An exposed β-strand edge poses a mixed chemical problem: a binder must pair with its backbone while accommodating the aromatic and charged side chains around it. The target here, a phospholipase/carboxylesterase/thioesterase domain-containing protein from Chloroflexota, presented such an edge to a 67-residue minibinder. All structures and binding changes below were predicted by computation, not observed experimentally.

Target sequence: MQGRSDFVMADILGRYEFNPTIITVEDDETTALLRRAEGSDVAMLWAGALFSEKQIHPVALDVANSLASEGVTSLLLKYRKPHELPASIRDTQAAATHLINQRFERIALVGHSFSGAVVISAGTKYDAVVAVAALASQTFGAVTAGHLAPRSLLLIHGTGDTRLSPYCSEQIYSWAKRPKELRFIYGASHGLSEHKSEVSQILTRWLLKNLKVDH

Starting binder: SITAKFTAKASSDTEETREITRKVLKIQLKIALKLLKKTDSTEVTVIYLAKNSKGADTESTLTLTKS

Modelled complex:
């Protein structure tokens, strides 16, 4: 009998067509779930989307499912060491390198909370990274936001967030250069769970805009 | 001088959604003015999504441009 966590993971792998993928990080490794869109050369990488082998960030799952129908591949990354900033940045960079080696030409990075700062830091390294979205992000580790341009930056923050003040996203916005976008969700908490559908819709639309630029 | 452009959308046009929109605009203006002073950009856009107690959505966009 599967537990609740096991049931959710098994359902996700069977229903959403995610495949386990190994990401090599120097002499170490971590795991990710890859949902490949056939013929796609554009991808969304959600850093820290796998909380454990059996728990996935719910917004990341919704967005990945929506993106698949639009020809966008999704990679949902597990950190080797959760909440370890330098190691998480390296994990994210390794995952981006993996996608580049798989011939993905346009990559967007997405992260929530701690992972918002991770993706802002990691996002400055690769020309293939064209867009970065940070949800309810912390400021620690995000000072490199000023080096993201000409990549697009999206910041989303709940105004009721008592764990990481909306001031964090205001500060990151002030460090960044255009193109940049700041969106507040009035009354939303740190997890944005009360507004999961709205956040998923905003993020999906913005990702498609930045990844599927008419060539 | 500073030019302001404000647009708002609501899933329903009620006194409640209009009140939320007015409340949000006050907040948006404070934040946008602060950010316009803190950045090199001559243009700042702040977008708010709000939902009232009855589930009606509002989306408000405020752009400030320094000329």
């Amino acid at each position: 009998m599967q537990g609740r966590s096991d049931f959710v993971m098994a359902d996700i792998l069977g229903r959403y067509e995610f495949n386990p993928t190994i990401i090599t990080v120097e002499d170490d490794e971590t795991t990710a779930l890859l949902r490949r869109a056939e013929g796609s050369d554009v991808a969304m990488l959600w850093a820290g989307a796998l909380f454990s082998e059996k728990q996935i960030h719910p917004v990341a799952l919704d967005v990945a499912n929506s993106l698949a129908s639009e020809g966008v591949t999704s990679l949902l990354l597990k950190y080797r060491k959760p909440h370890e900033l330098p190691a998480s940045i390296r994990d994210t960079q390794a995952a981006a390198t993996h996608l580049i080696n798989q011939r993905f030409e346009r990559i967007a990075l997405v992260g929530h909370s701690f992972s918002g700062a991770v993706v802002i830091s990691a996002g400055t390294k690769y020309d293939a990274v064209v867009a970065v979205a940070a949800l309810a992000s912390q400021t620690f580790g995000a000072v490199t936001a000023g080096h993201l341009a000409p990549r697009s930056l999206l910041l989303i923050h709940g105004t009721g967030d008592t764990r990481l003040s909306p001031y964090c996203s205001e500060q990151i916005y002030s460090w960044a250069k255009r193109p940049k976008e700041l969106r507040f969700i009035y009354g939303a908490s740190h997890g944005l769970s009360e507004h999961k559908s709205e956040v998923s819709q905003i993020l999906t639309r913005w990702l498609l805009k930045n990844l599927k630029v008419d060539h | 001088s500073i030019t302001a452009k404000f647009t708002a959308k609501a899933s329903s046009d009620t006194e409640e959604t209009r009140e939320i929109t007015r409340k949000v605009l006050k907040i948006q203006l404070k934040i946008a003015l602060k950010l316009l002073k803190k950045t090199d950009s001559t243009e700042v856009t702040v977008i708010y999504l709000a939902k009232n107690s009855k589930g009606a959505d509002t989306e408000s966009t405020l752009t400030l441009t320094k000329s």

In the starting model, binder strand 2 paired through I47 and L49 with the backbone of target L182, F184 and Y186. Binder helix 1 lay against the target helix bearing E170, Y173 and S174. Throughout, positions up to 67 belong to the binder and higher ones to the target. Each step was compared with its parent, the best design up to that point.

## Step 1: K23F/E43Q

With K23F/E43Q, predicted affinity fell sharply. K23, in helix 1, had hydrogen-bonded to target Y186, while E43, in strand 2, had only grazed R178. Phenylalanine cannot form that bond and glutamine lacks the negative charge, but the variant could not be placed reliably on the target, and neither edit could be singled out. The parent was kept.

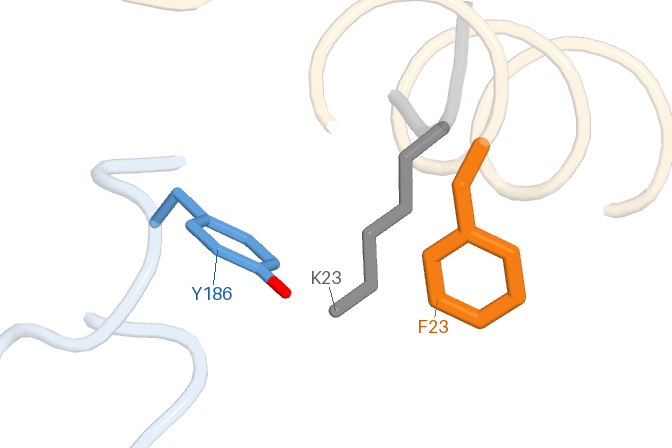
K23F near target Y186, with the variant overlaid on the parent's pose (old side chain gray, new one orange, target residues blue). In every panel, a dashed line is a polar contact in that particular model; the text goes by what most predictions agree on, which may be fewer bonds.

## Step 2: K23Y/I47E

K23Y/I47E gave a far poorer predicted binder and was dropped. Its binding geometry was uncertain. The edits replaced both the lysine that bonded to target Y186 and the strand 2 isoleucine that rested against E181 and R183. The loss of K23 was a plausible cause shared with step 1, although it was never tested alone.

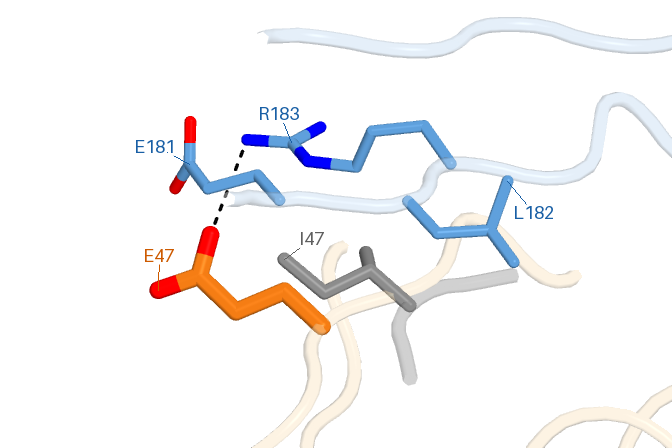
I47E with target E181, L182 and R183.

## Step 3: Y48F

Y48F improved the modelled interface greatly and was carried forward. Either ring at this strand 2 position contacted target T159, F184 and Y186, but with phenylalanine, V24 and I27 of binder helix 1 also reached Y186. A hydroxyl is costly to bury without a partner, so its removal may have allowed a closer nonpolar cluster.

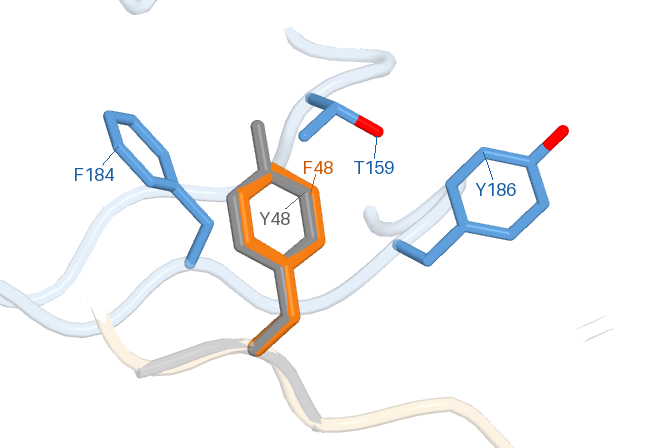
Y48F with target T159, F184 and Y186.

## Step 4: I47N

I47N left predicted affinity about the same and was not adopted. Asparagine kept the backbone pairing with target L182 and F184 and the contact with R183, and exchanged the E181 contact for a hydrogen bond to the L182 backbone. Elsewhere, binder V44 lost contact with Y173, and E59 lost its salt bridge to R183. The backbone at position 47 seemed to matter more than the side chain.

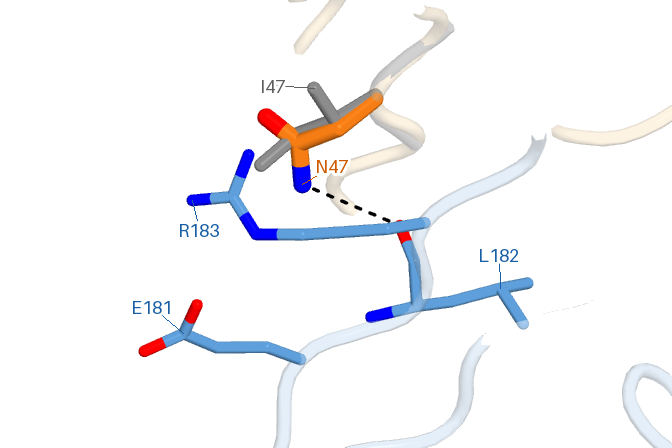
I47N with target E181, L182 and R183.

## Step 5: T45V

T45V made little difference to predicted binding, so the parent stood. This strand 2 residue hydrogen-bonded to target Y173 through its backbone, which valine did as well, suggesting that the threonine hydroxyl was dispensable.

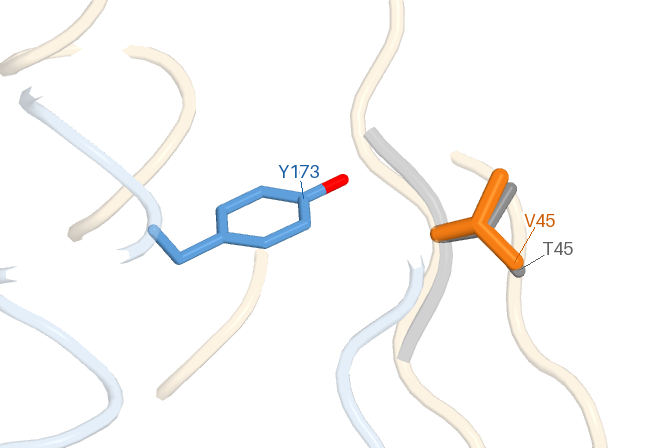
T45V beside target Y173.

## Step 6: S41D

Predicted affinity rose with S41D, and the variant became the parent. The loop serine had scarcely reached target K180, whereas aspartate formed a salt bridge with it. This charge pair apparently outweighed the loss of the bond from binder T45 to Y173 and of the contact between binder L49 and I185.

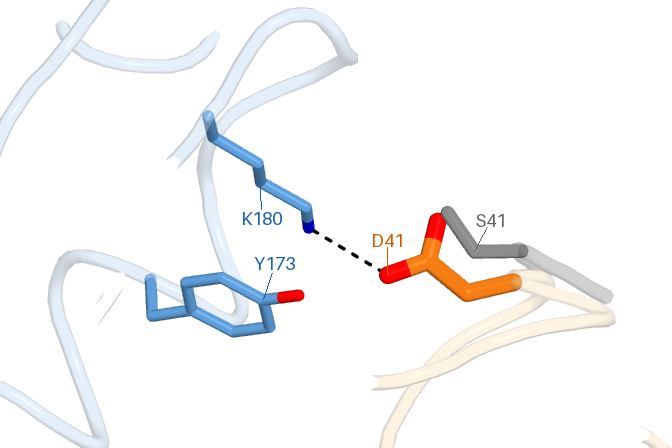
S41D with target Y173 and K180.

## Step 7: S12D/D57V

S12D/D57V was predicted to improve binding, and both edits were retained. Loop position 12 had no stable target contact before or after. In strand 3, D57 had placed a negative charge close to target E198, and valine instead rested against that glutamate. Binder I20 gained contact with Y186 and L49 regained I185, while K51 no longer lay closely against E198. Relief of charge repulsion was the likeliest explanation, though the edits were not separated.

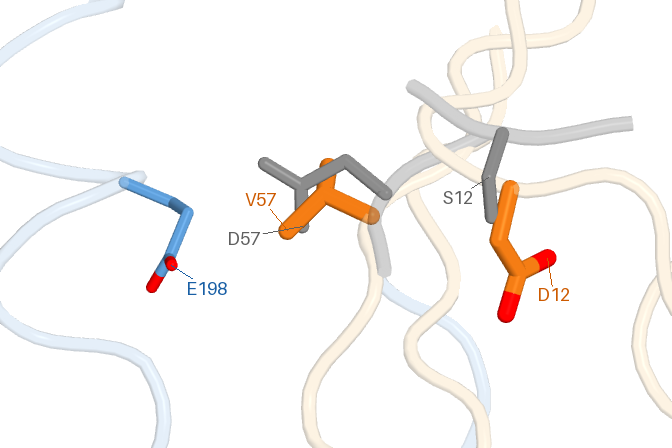
D57V and S12D, with target E198.

## Step 8: D41N

The modelled interface deteriorated with D41N, so aspartate stayed. The salt bridge to target K180 became a hydrogen bond. Because asparagine is nearly the same size but neutral, this result and the earlier comparison with serine both pointed to charge as the useful feature at this loop position.

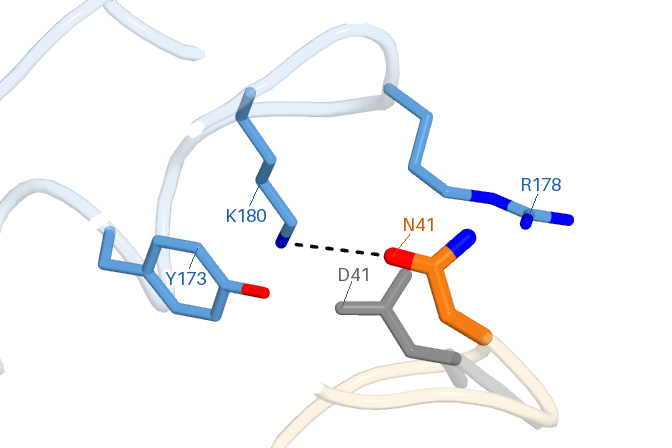
D41N with target Y173, R178 and K180.

## Step 9: K9R

K9R had no appreciable effect on predicted affinity and was set aside. The edit preserved a positive charge in strand 1, where neither side chain engaged the target consistently.

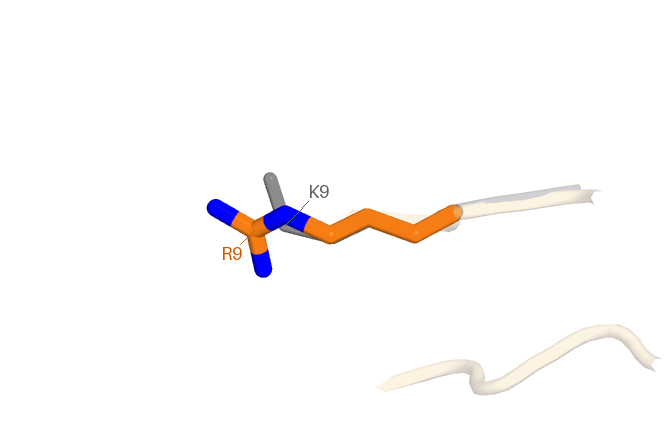
K9R, with no target residue near enough to be drawn.

## Step 10: K38S

K38S yielded a comparable predicted binder, and the parent was kept. From helix 1, K38 had hydrogen-bonded to target Y167 and Q171 and touched S174, while serine maintained none of these contacts. Such bonds may give little net benefit when they compete with water and restrain a flexible lysine.

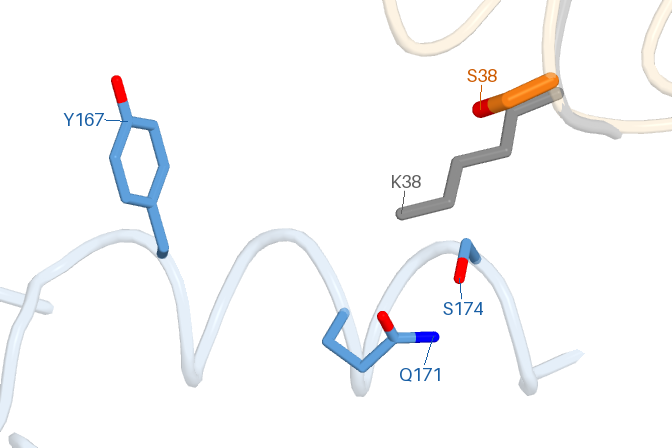
K38S with target Y167, Q171 and S174.

## Step 11: I47Y/E59R

Predicted binding held roughly steady with I47Y/E59R, and neither edit was kept. Tyrosine preserved the strand pairing and the contact with target R183, but not that with E181. In strand 3, position 59 traded its salt bridge with R183 for a hydrogen bond to Q201. As in step 4, that bridge appeared expendable, although the two edits could have offset each other.

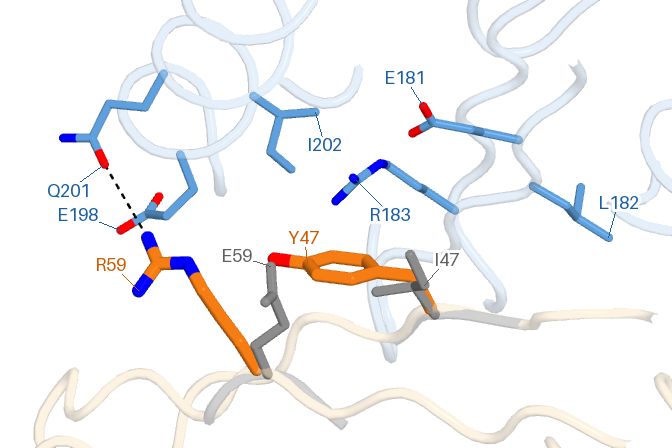
I47Y/E59R with target E181, L182, R183, E198, Q201 and I202.

## Step 12: F48W

F48W was predicted to impair binding severely, and phenylalanine was retained. Tryptophan still contacted target T159, F184 and Y186, but binder I27 no longer reached Y186. The bulkier ring probably disturbed the fit of helix 1. Together with the tyrosine comparison, this suggested a space suited to a plain phenyl ring, with little tolerance for added bulk or polarity.

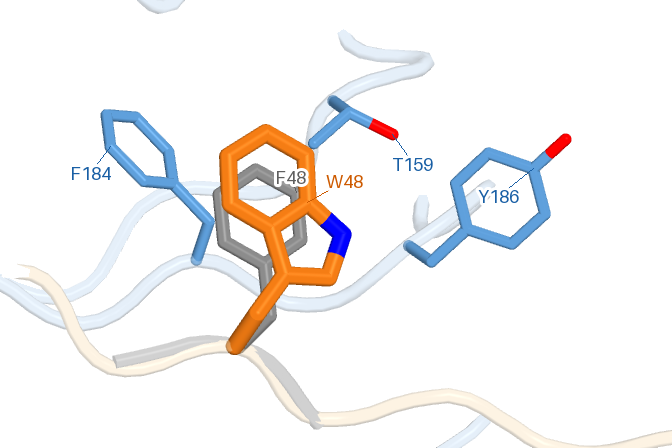
F48W with target T159, F184 and Y186.

## Step 13: V24M

V24M left the modelled interface about as good as before and was not carried forward. Methionine, like valine, touched target Y186 from helix 1. Binder I27 lost its contact with that ring, while K51 settled against E198 again, and these changes may have balanced. Losing the I27 contact was therefore unlikely to explain step 12 by itself.

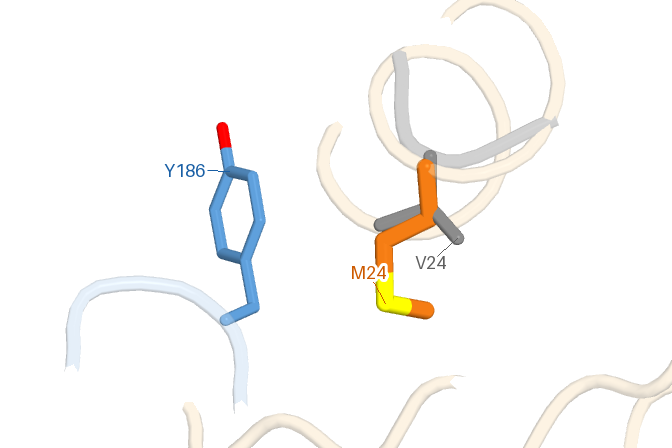
V24M beside target Y186.

## Step 14: I20V/D41S

After I20V/D41S, predicted affinity fell steeply, and the variant was discarded. The shorter valine in helix 1 lost steady contact with target Y186, and the loop serine gave up the K180 salt bridge. Binder K38 and V57 also lost their contacts with S174 and E198, respectively. Steps 6 and 8 implicated the missing charge, and the larger effect here hinted that I20V added to it, though that edit was not tested alone.

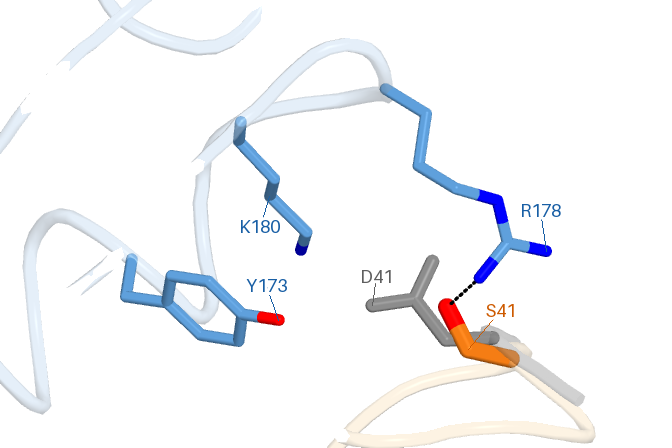
D41S with target Y173, R178 and K180.

## Step 15: T45K

With T45K, predicted affinity was essentially unchanged, and the parent remained. Threonine and lysine both only brushed target Y173 and L182. Like the valine result, this suggested that the side chain at this strand 2 position contributed little.

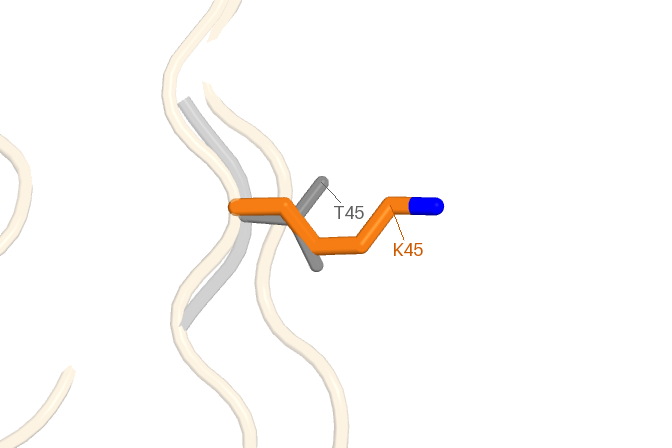
T45K, with no target residue close enough to be shown.

## The resulting design

The best design was the one from step 7, carrying S12D/S41D/Y48F/D57V. It was a far better predicted binder than the start, and its interface was modelled with confidence.

Final binder: SITAKFTAKASDDTEETREITRKVLKIQLKIALKLLKKTDDTEVTVIFLAKNSKGAVTESTLTLTKS

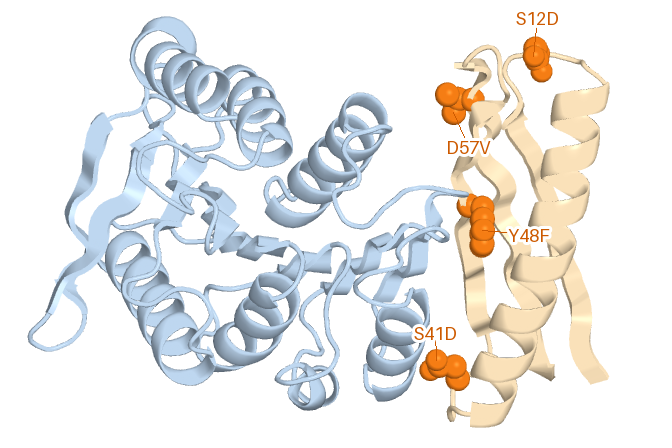
The whole final complex, with the target pale blue, the binder pale orange and side chains that differ from the start as orange spheres.

The predictions favored a binder that paired with the target strand through the backbone at positions 47 and 49 and covered target F184 and Y186 with nonpolar side chains. Phenylalanine at 48 was the clearest preference, with I20, V24 and I27 gathered around Y186, and I31 and V46 against F184. Around this core, they favored a negative charge at 41 facing target K180 and probably an uncharged residue such as valine at 57 beside target E198. Binder K34 and K51 formed salt bridges with E170 and E198, but were never varied.

Positions 9, 24, 38, 45 and 47 tolerated the single edits tried. The predictions argued against tyrosine or tryptophan at 48 and against neutral serine or asparagine at 41. On the weaker evidence of paired edits, they also discouraged an acid at 57, a shorter side chain at 20 and an aromatic replacement for K23.